# Mutating a nanobody against a DUF1508 domain-containing protein

Target, a DUF1508 domain-containing protein: MGKFAIKPTNDGKYMFNLIANNNQVICTSQTYTSVANCKVGAESVRKNCAVDVEDQTVEGYEVLKNPKYEMYTDAGGKYRFRLKASNGEIVAASQAYADKASCLKGIRSIGSHAPDAEIVVIEPEE

Starting nanobody, numbered sequentially along the chain: QVQLQESGGGLVQAGGSLRLSCVASGRTDGLNPMVWFRQAPGKERKFVAAIYRDGTIYAESVKGRFTISRDNAKNTVHLQMNSLKPEDTAVYYCHSEDLFSDPQYWGKGTQVTVSS

In silico complex, binder last:
Amino acid sequence: MGKFAIKPTNDGKYMFNLIANNNQVICTSQTYTSVANCKVGAESVRKNCAVDVEDQTVEGYEVLKNPKYEMYTDAGGKYRFRLKASNGEIVAASQAYADKASCLKGIRSIGSHAPDAEIVVIEPEE
Amino acid sequence: QVQLQESGGGLVQAGGSLRLSCVASGRTDGLNPMVWFRQAPGKERKFVAAIYRDGTIYAESVKGRFTISRDNAKNTVHLQMNSLKPEDTAVYYCHSEDLFSDPQYWGKGTQVTVSS
Repeated sequence: MGKFAIKPTNDGKYMFNLIANNNQVICTSQTYTSVANCKVGAESVRKNCAVDVEDQTVEGYEVLKNPKYEMYTDAGGKYRFRLKASNGEIVAASQAYADKASCLKGIRSIGSHAPDAEIVVIEPEE
Repeated sequence: QVQLQESGGGLVQAGGSLRLSCVASGRTDGLNPMVWFRQAPGKERKFVAAIYRDGTIYAESVKGRFTISRDNAKNTVHLQMNSLKPEDTAVYYCHSEDLFSDPQYWGKGTQVTVSS
């Protein structure tokens, strides 16, 4: 059972991590100006987590309509995915993976954890 | 709006060292990784090194000779280049991508010339 962990950032904004049962971070969000907006972002991941993957690493790949995952290589040559909502907003981004198989496992992990993940707000140290 | 500015290039004899710097200004949140590319005359830009928040990666041709590092307090990335070879001659570019938007950012480049 995973969780969406909302936490403050150093600039006074908020972001969430989707965290797997083993405490690994599956994906991260952009920053939001409020906890409420951050919760909306987490719900968008929940709503859109089962969409198709556009594999941009294949030459001549077919462009899919939003919502979708986009899998691509970053500027350092590692694999990443991002999840786009229907309006094209990037609601989640992955860590950098060394290979495509691991990146695809990360996408599948969102689909298995996000539907039932509880949204929790985490305070910086108590 | 992010601006990237490289410095530290120059002329050096083979076997020498140079230290490049890339200063990021503007909205720098979300910039990960920070990357050095280089481009020799008439060739494609090639990856040199990247620094992520939790690690580094190097092109095989520079492993053991180049070290990438970051000073977050100054929004600066450095490339320490040791044991330079004539084949390292290129314009070196600082680059970054935003994970949550489309703009990619490039510096103007700094020339490194390694004489034999």

All structures and binding outcomes here are computed predictions, and none has been tested by experiment.

1. The first mutant combines P33L in CDR1 with Y52L in CDR2. The binder's Pro33 rests against the target's Asp74, while its Tyr52 hydrogen-bonds to that aspartate and lies against the target's Lys78 and Ala96. Carrying both mutations, the binder is predicted to attach far less firmly, and the starting design remains the running best. No reliable pose emerges. Leucine cannot supply the tyrosine's hydrogen bond, though either change could be responsible.

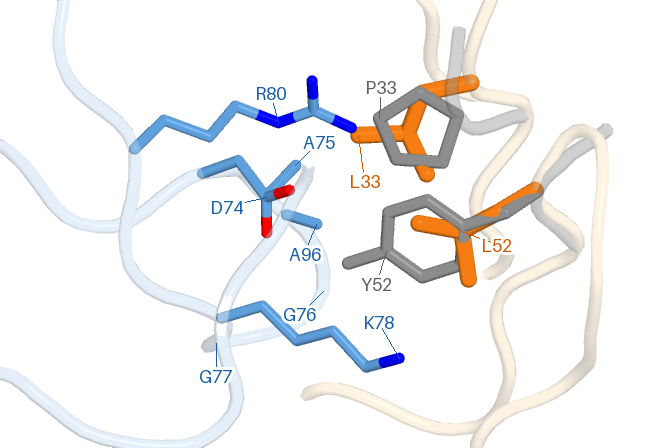
Y52L and P33L laid onto the starting pose near the target's Asp74, Lys78 and Ala96, with old side chains gray, new ones orange and target residues blue. These views use one predicted model apiece and draw its polar contacts as dashes; a bond that most other predictions lack is treated as absent in the text.

2. V35I, I57A and S101G touch all three CDRs. Val35 sits against the target's Ala75, Ile57 leans on its Lys78, and Ser101 grazes its Ile90. This mutant's predicted affinity sinks far below the running best, and its placement is uncertain. Isoleucine may crowd Ala75, alanine offers the lysine little surface, and glycine may loosen CDR3, but these effects cannot be separated.

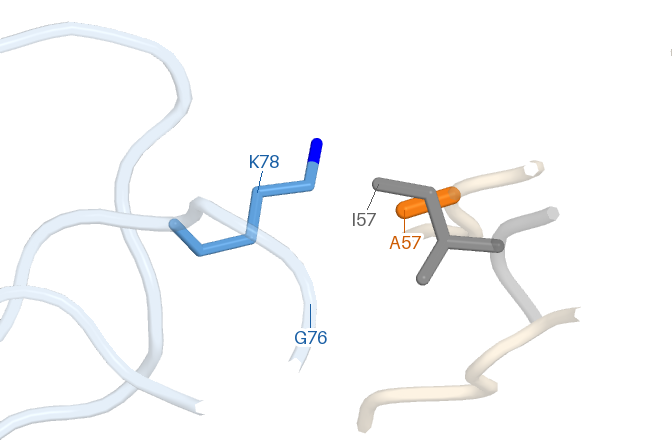
I57A beside the target's Gly76 and Lys78.

3. P33A and Y52D replace the two binder rings that meet the target's Asp74. Computed affinity falls steeply relative to the running best, with no dependable docking. Both side chains shrink, so I suspect too little is left to cover this patch.

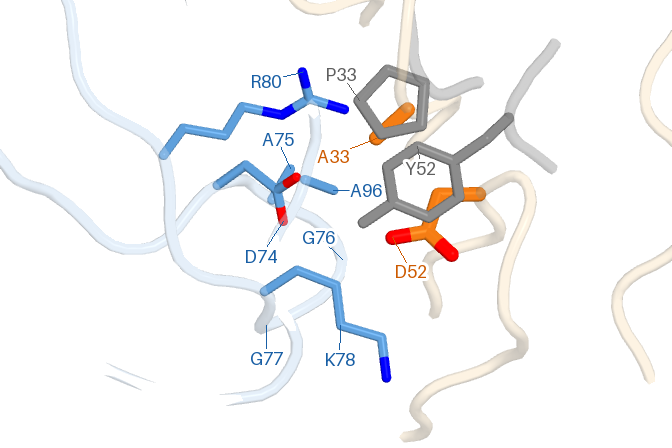
Y52D and P33A near the target's Asp74, Lys78 and Arg80.

4. Y52D now comes with G30S in CDR1. Gly30 has no lasting contact with the target, whereas Tyr52 reaches its Asp74, Lys78 and Ala96. As a variant of the running best, this is a weaker predicted binder. Ser30 makes no steady contact either. The binder's Asp52 forms a salt bridge with Lys78 but lies close to the like-charged Asp74. In this pose, the new ion pair probably fails to pay for that repulsion and the lost ring.

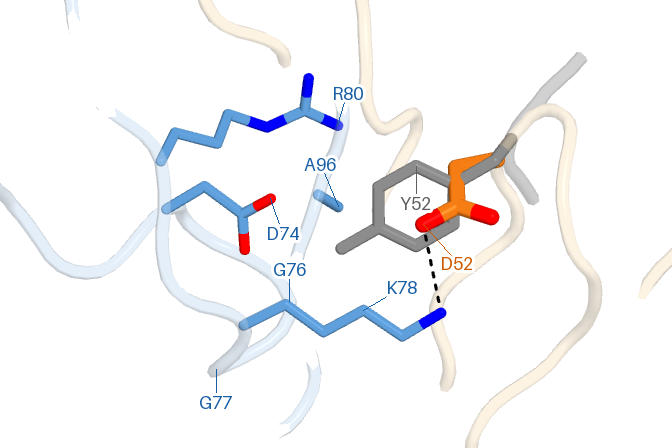
Y52D among the target's Asp74, Lys78 and Arg80.

5. E97L and L99R alter CDR3. Glu97 contacts the target's Ala75 and hydrogen-bonds to its backbone, and Leu99 lies against its Arg80. With these in place, the binder is expected to underperform the running best. It also docks differently: Leu97 meets the target's Val51 and Pro67, while Arg99 contacts its Leu64, forms a salt bridge with its Asp52 and makes a main-chain hydrogen bond with its Lys65. Losing the glutamate's bond and bringing a positive charge to Arg80 may have disfavored the original site.

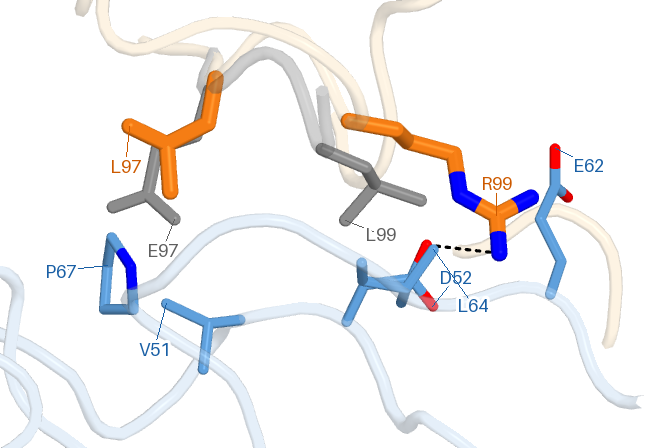
L99R and E97L near the target's Val51, Asp52, Leu64 and Pro67, with the old binder laid onto the new pose.

6. P33Y, V35A and Y52G change the binder residues facing the target's Asp74 and Ala75, including the tyrosine that extends to Lys78. Carrying all three, the binder is predicted to hold on much less firmly, and no convincing complex forms. A ring arrives at position 33, but position 52 loses its whole side chain and position 35 is trimmed, which may leave the patch poorly supported.

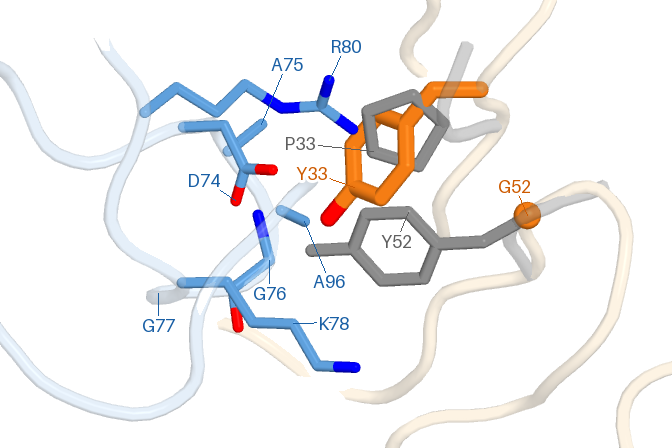
Y52G and P33Y laid onto the starting pose around the target's Asp74, Ala75 and Lys78.

7. L99V and F100I are neighbors in CDR3. Leu99 contacts the target's Arg80, and Phe100 nestles among its Thr28, Ser29, Gln30, Ile90 and Ala93. The mutant's modelled affinity drops far below the running best, with its orientation unresolved. Both replacements stay hydrophobic, but they are smaller and branch near the backbone, so reach and shape probably matter here.

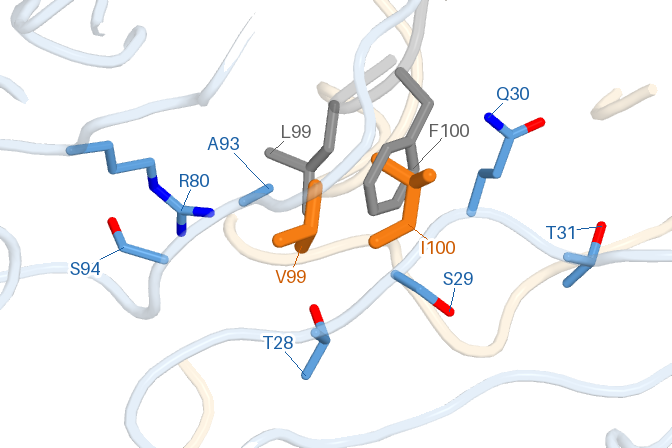
F100I and L99V near the target's Thr28, Gln30, Arg80 and Ala93.

8. Y52R replaces the binder's hydrogen-bond partner for the target's Asp74, and H95R changes a CDR3 histidine that just brushes the target's Ala75. Predicted affinity falls sharply against the running best, and no pose can be trusted. Arg52 could in principle pair with Asp74, but the target's Lys78 and Arg80 are nearby and may repel it. Arg95 also adds bulk at the base of the loop.

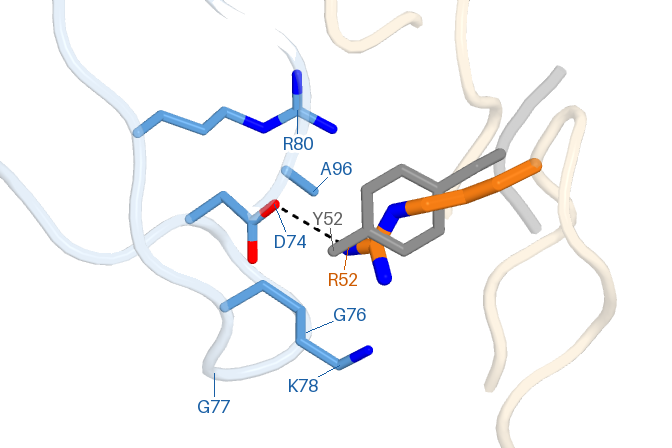
Y52R near the target's Asp74, Lys78 and Arg80.

9. D29Y removes a CDR1 aspartate lying near the target's like-charged Asp11, and Y52K replaces the ring against its Asp74 and Lys78. This mutant is a much weaker predicted binder than the running best, without a settled position on the target. Any relief of repulsion at position 29 is apparently insufficient, and lysine may face the same unfavorable charges as arginine at 52.

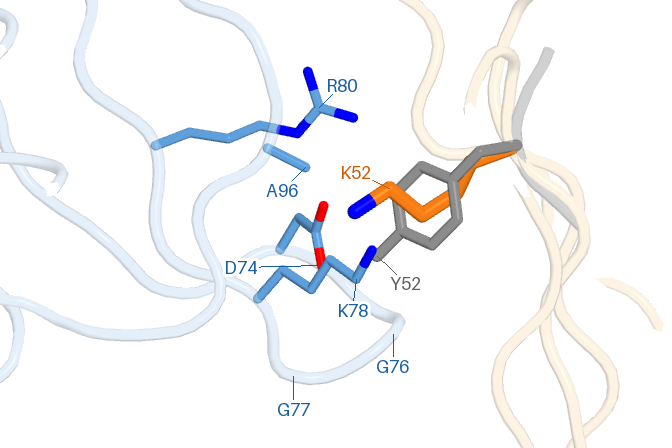
Y52K laid onto the starting pose beside the target's Asp74, Lys78 and Arg80.

10. L99E, F100M and S101T rewrite the stretch of CDR3 that runs from the target's Arg80 to the site around its Thr28 and Ile90. With these in place, the binder is expected to underperform the running best by a wide margin. The model cannot place it securely, so the salt bridge one might imagine between Glu99 and Arg80 has no support. Flexible methionine may be a poor substitute for a flat ring.

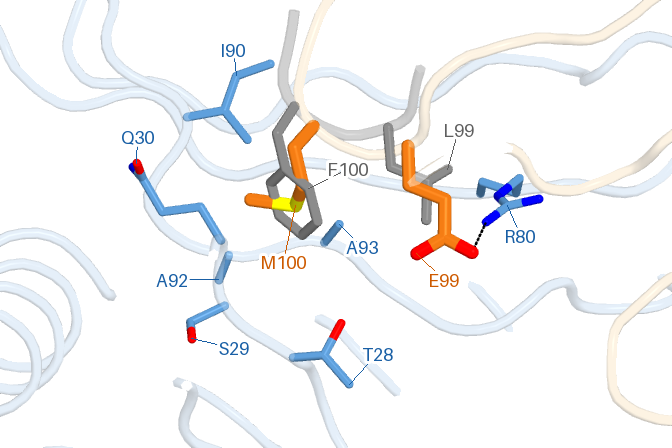
F100M and L99E near the target's Thr28, Arg80, Ile90 and Ala93.

11. F100M returns with V35A and H95D. Phe100 covers the target's Ile90 and Ala93, while Val35 and, more lightly, His95 touch its Ala75. Carrying this trio, the binder is predicted to attach far less firmly, again with no clear binding mode. The missing phenylalanine is a recurring suspect, though less packing and a new charge beside Ala75 could also hurt.

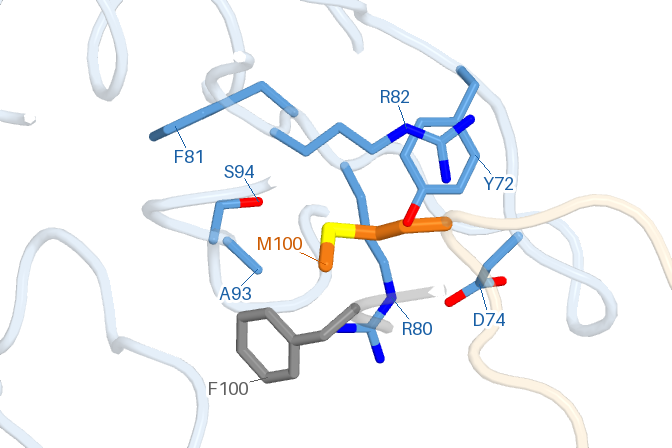
F100M laid onto the starting pose, with the target's Tyr72, Arg80, Arg82 and Ala93.

12. N32L and P33S in CDR1 accompany A50D in CDR2. Pro33 meets the target's Asp74, while Asn32 and Ala50 lightly touch its Arg80 and Gly76, respectively. The mutant's computed affinity sinks well below the running best, and the docking is unreliable. Asp50 may be buried without a charge partner, but the contacts do not identify a cause.

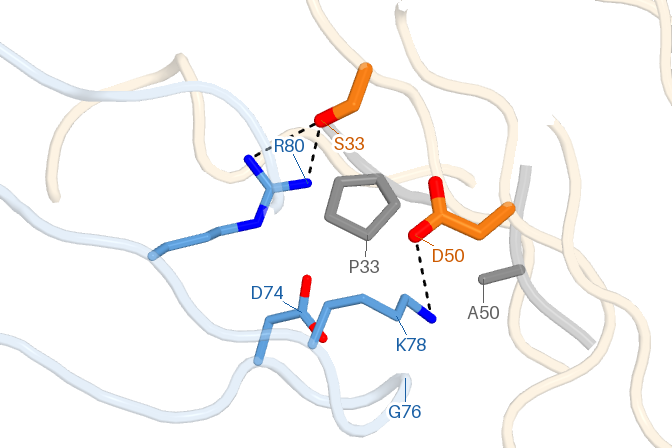
A50D and P33S near the target's Asp74, Gly76 and Arg80.

13. D54S and I57N both lie in CDR2. Asp54 has no persistent target contact, and Ile57 leans on the target's Lys78. Predicted affinity rises, and the running best now carries both mutations. Asn57 hydrogen-bonds to the backbone of the target's Gly76, and Ser54 skims Lys78. The binder's Tyr52 also gains contact with Gly76 and a hydrogen bond to the Lys78 backbone. Exposed main chain in this target loop seems to welcome polar partners, which makes Asn57 the likelier contributor, although neither mutation is tried alone.

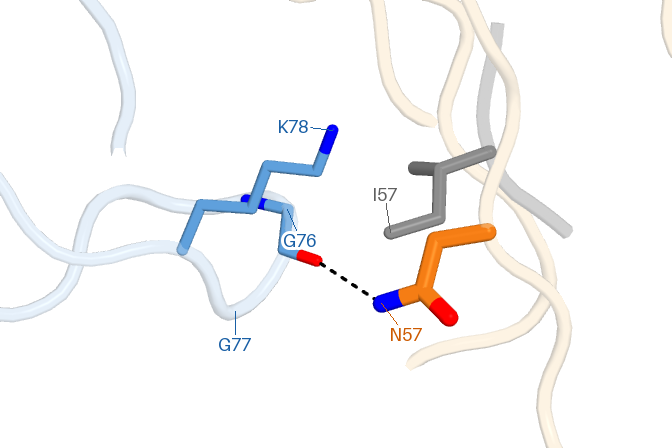
I57N beside the target's Gly76, Gly77 and Lys78.

14. D29F and P33Y put aromatic rings into CDR1, replacing the aspartate near the target's Asp11 and the proline against its Asp74. As a variant of the new running best, this is a far weaker predicted binder, with no credible pose. Tyr33 might compete for space with the binder's Tyr52, or Phe29 might suit its charged surroundings poorly.

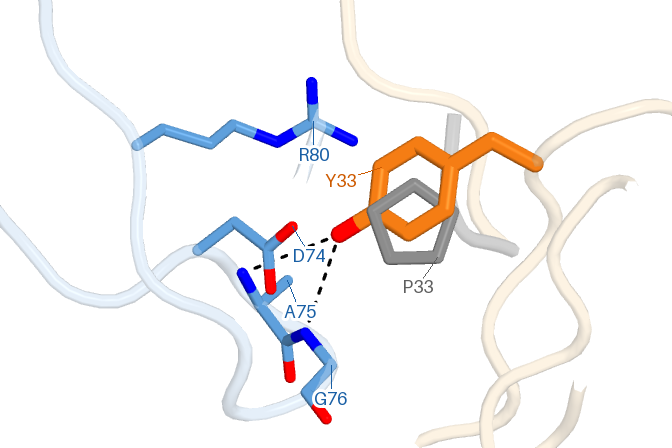
P33Y near the target's Asp74, Ala75 and Arg80.

15. P33Q and Y52F revisit the pair at the target's Asp74, where Tyr52 now hydrogen-bonds to both that residue and the Lys78 backbone. With these in place, the binder is expected to fall far short of the running best, and its placement is doubtful. Phenylalanine keeps the ring but lacks the hydroxyl, which suggests that the ring alone is insufficient in this pose. Gln33 could equally be at fault.

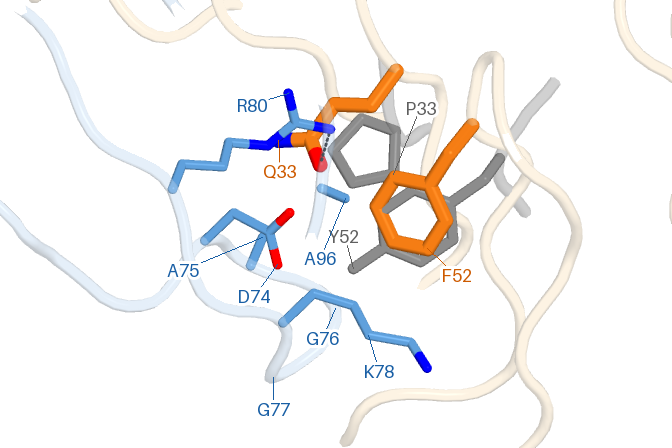
Y52F and P33Q near the target's Asp74, Gly76 and Lys78.

16. R27M, E97D and F100L span CDR1 and CDR3. Arg27 hydrogen-bonds to the target's Thr31 while sitting near its like-charged Lys13, Glu97 contacts its Ala75, and Phe100 occupies the site by its Thr28 and Ile90. Carrying these mutations, the binder is predicted to grip much less firmly and finds no well-defined pose. Leucine may underfill the phenylalanine's site, while the other changes remove a hydrogen-bond donor and shorten an acid.

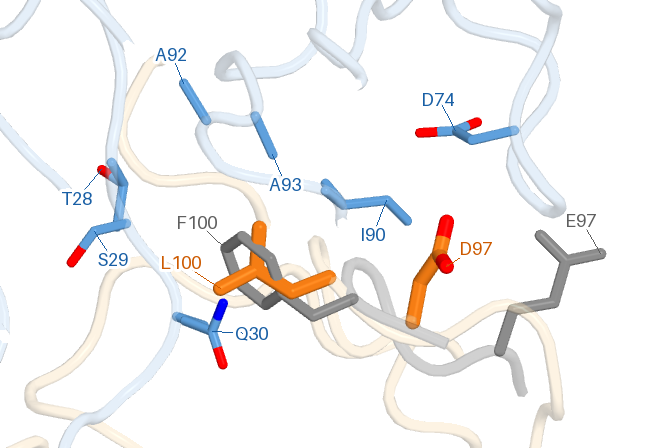
F100L and E97D with the target's Thr28, Gln30, Asp74 and Ile90.

17. P33R, S54T and F100S change the binder's contact with the target's Asp74, its glancing touch on Lys78 and its broad contact around Ile90. The mutant's predicted affinity lands far below the running best, with no trustworthy complex. Serine probably leaves the ring's site largely empty, and Arg33 brings a positive charge toward the target's Arg80.

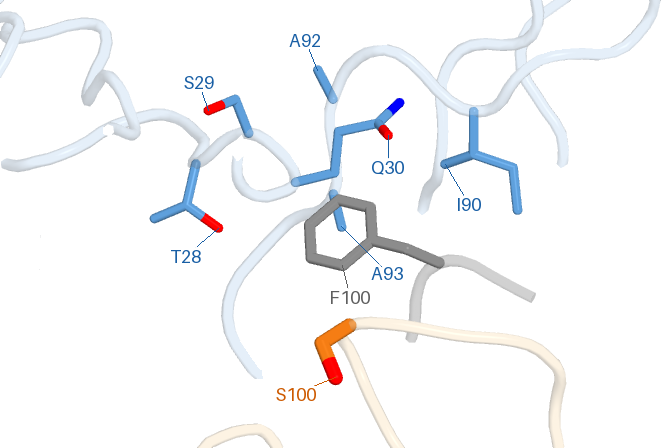
F100S laid onto the running best's pose among the target's Thr28, Gln30, Ile90 and Ala93.

18. P33Y and Y52D come with P103R in CDR3. Pro33 touches the target's Asp74, Tyr52 spans its Asp74, Gly76, Lys78 and Ala96, and Pro103 makes no stable contact. Predicted affinity rises greatly over the running best, and all three mutations are kept. The pose shifts. Tyr33 lies against the target's Asp74, Ala75 and Arg80 and hydrogen-bonds to its Gly76 backbone, while the binder's Asp52 forms a salt bridge with Arg80. The binder's Asp29 now pairs with the target's Lys13, and framework Phe37 and Phe47 meet Ala75, although a backbone hydrogen bond between the binder's Asn32 and Arg80 is lost. P33Y and Y52D each appeared in weaker mutants, so I infer that they cooperate: the ring moves to position 33, and the small acid makes room and supplies a charge partner. Arg103 has no steady target contact, but an indirect role remains possible.

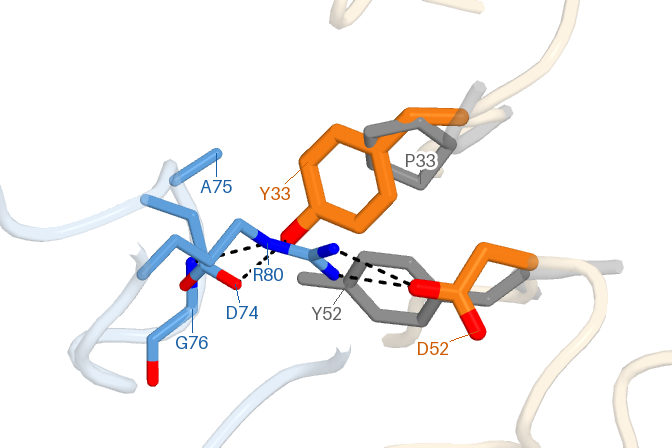
Y52D and P33Y around the target's Asp74, Ala75, Gly76 and Arg80, with the old binder laid onto the new pose.

The best design overall is mutant 18, which carries P33Y, Y52D, D54S, I57N and P103R. It has a confidently modelled interface and is predicted to bind far better than the start.

Final sequence: QVQLQESGGGLVQAGGSLRLSCVASGRTDGLNYMVWFRQAPGKERKFVAAIDRSGTNYAESVKGRFTISRDNAKNTVHLQMNSLKPEDTAVYYCHSEDLFSDRQYWGKGTQVTVSS

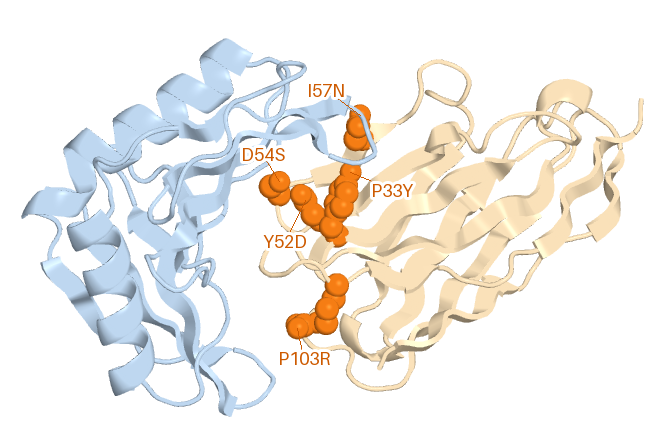
The whole final complex, with the target pale blue, the binder pale orange and side chains that differ from the start as orange spheres.

The predictions favor a binder that wraps the target's loop from Asp74 to Gly76. That takes a tyrosine at binder position 33, hydrophobic side chains at 35, 37 and 47 around Ala75, and a small polar residue such as Asn57 to engage the Gly76 backbone. They also favor acids facing the target's basic residues: Asp29 with Lys13, Asp52 with Arg80 and Asp102 with Arg82. In CDR3, Leu99 lies along Arg80, and Phe100 supplies a broad ring against the target's Thr28, Ser29, Gln30, Ile90, Ala92 and Ala93.

The models argue against replacing Phe100 with an aliphatic or small polar residue, and against positive charges at binder positions 33, 52 or 99, near the target's Lys78 and Arg80, although all such changes came with other mutations. Positions 33 and 52 are best designed together, since every favored design has a tyrosine at exactly one of them, and aspartate at 52 is favored only alongside Tyr33.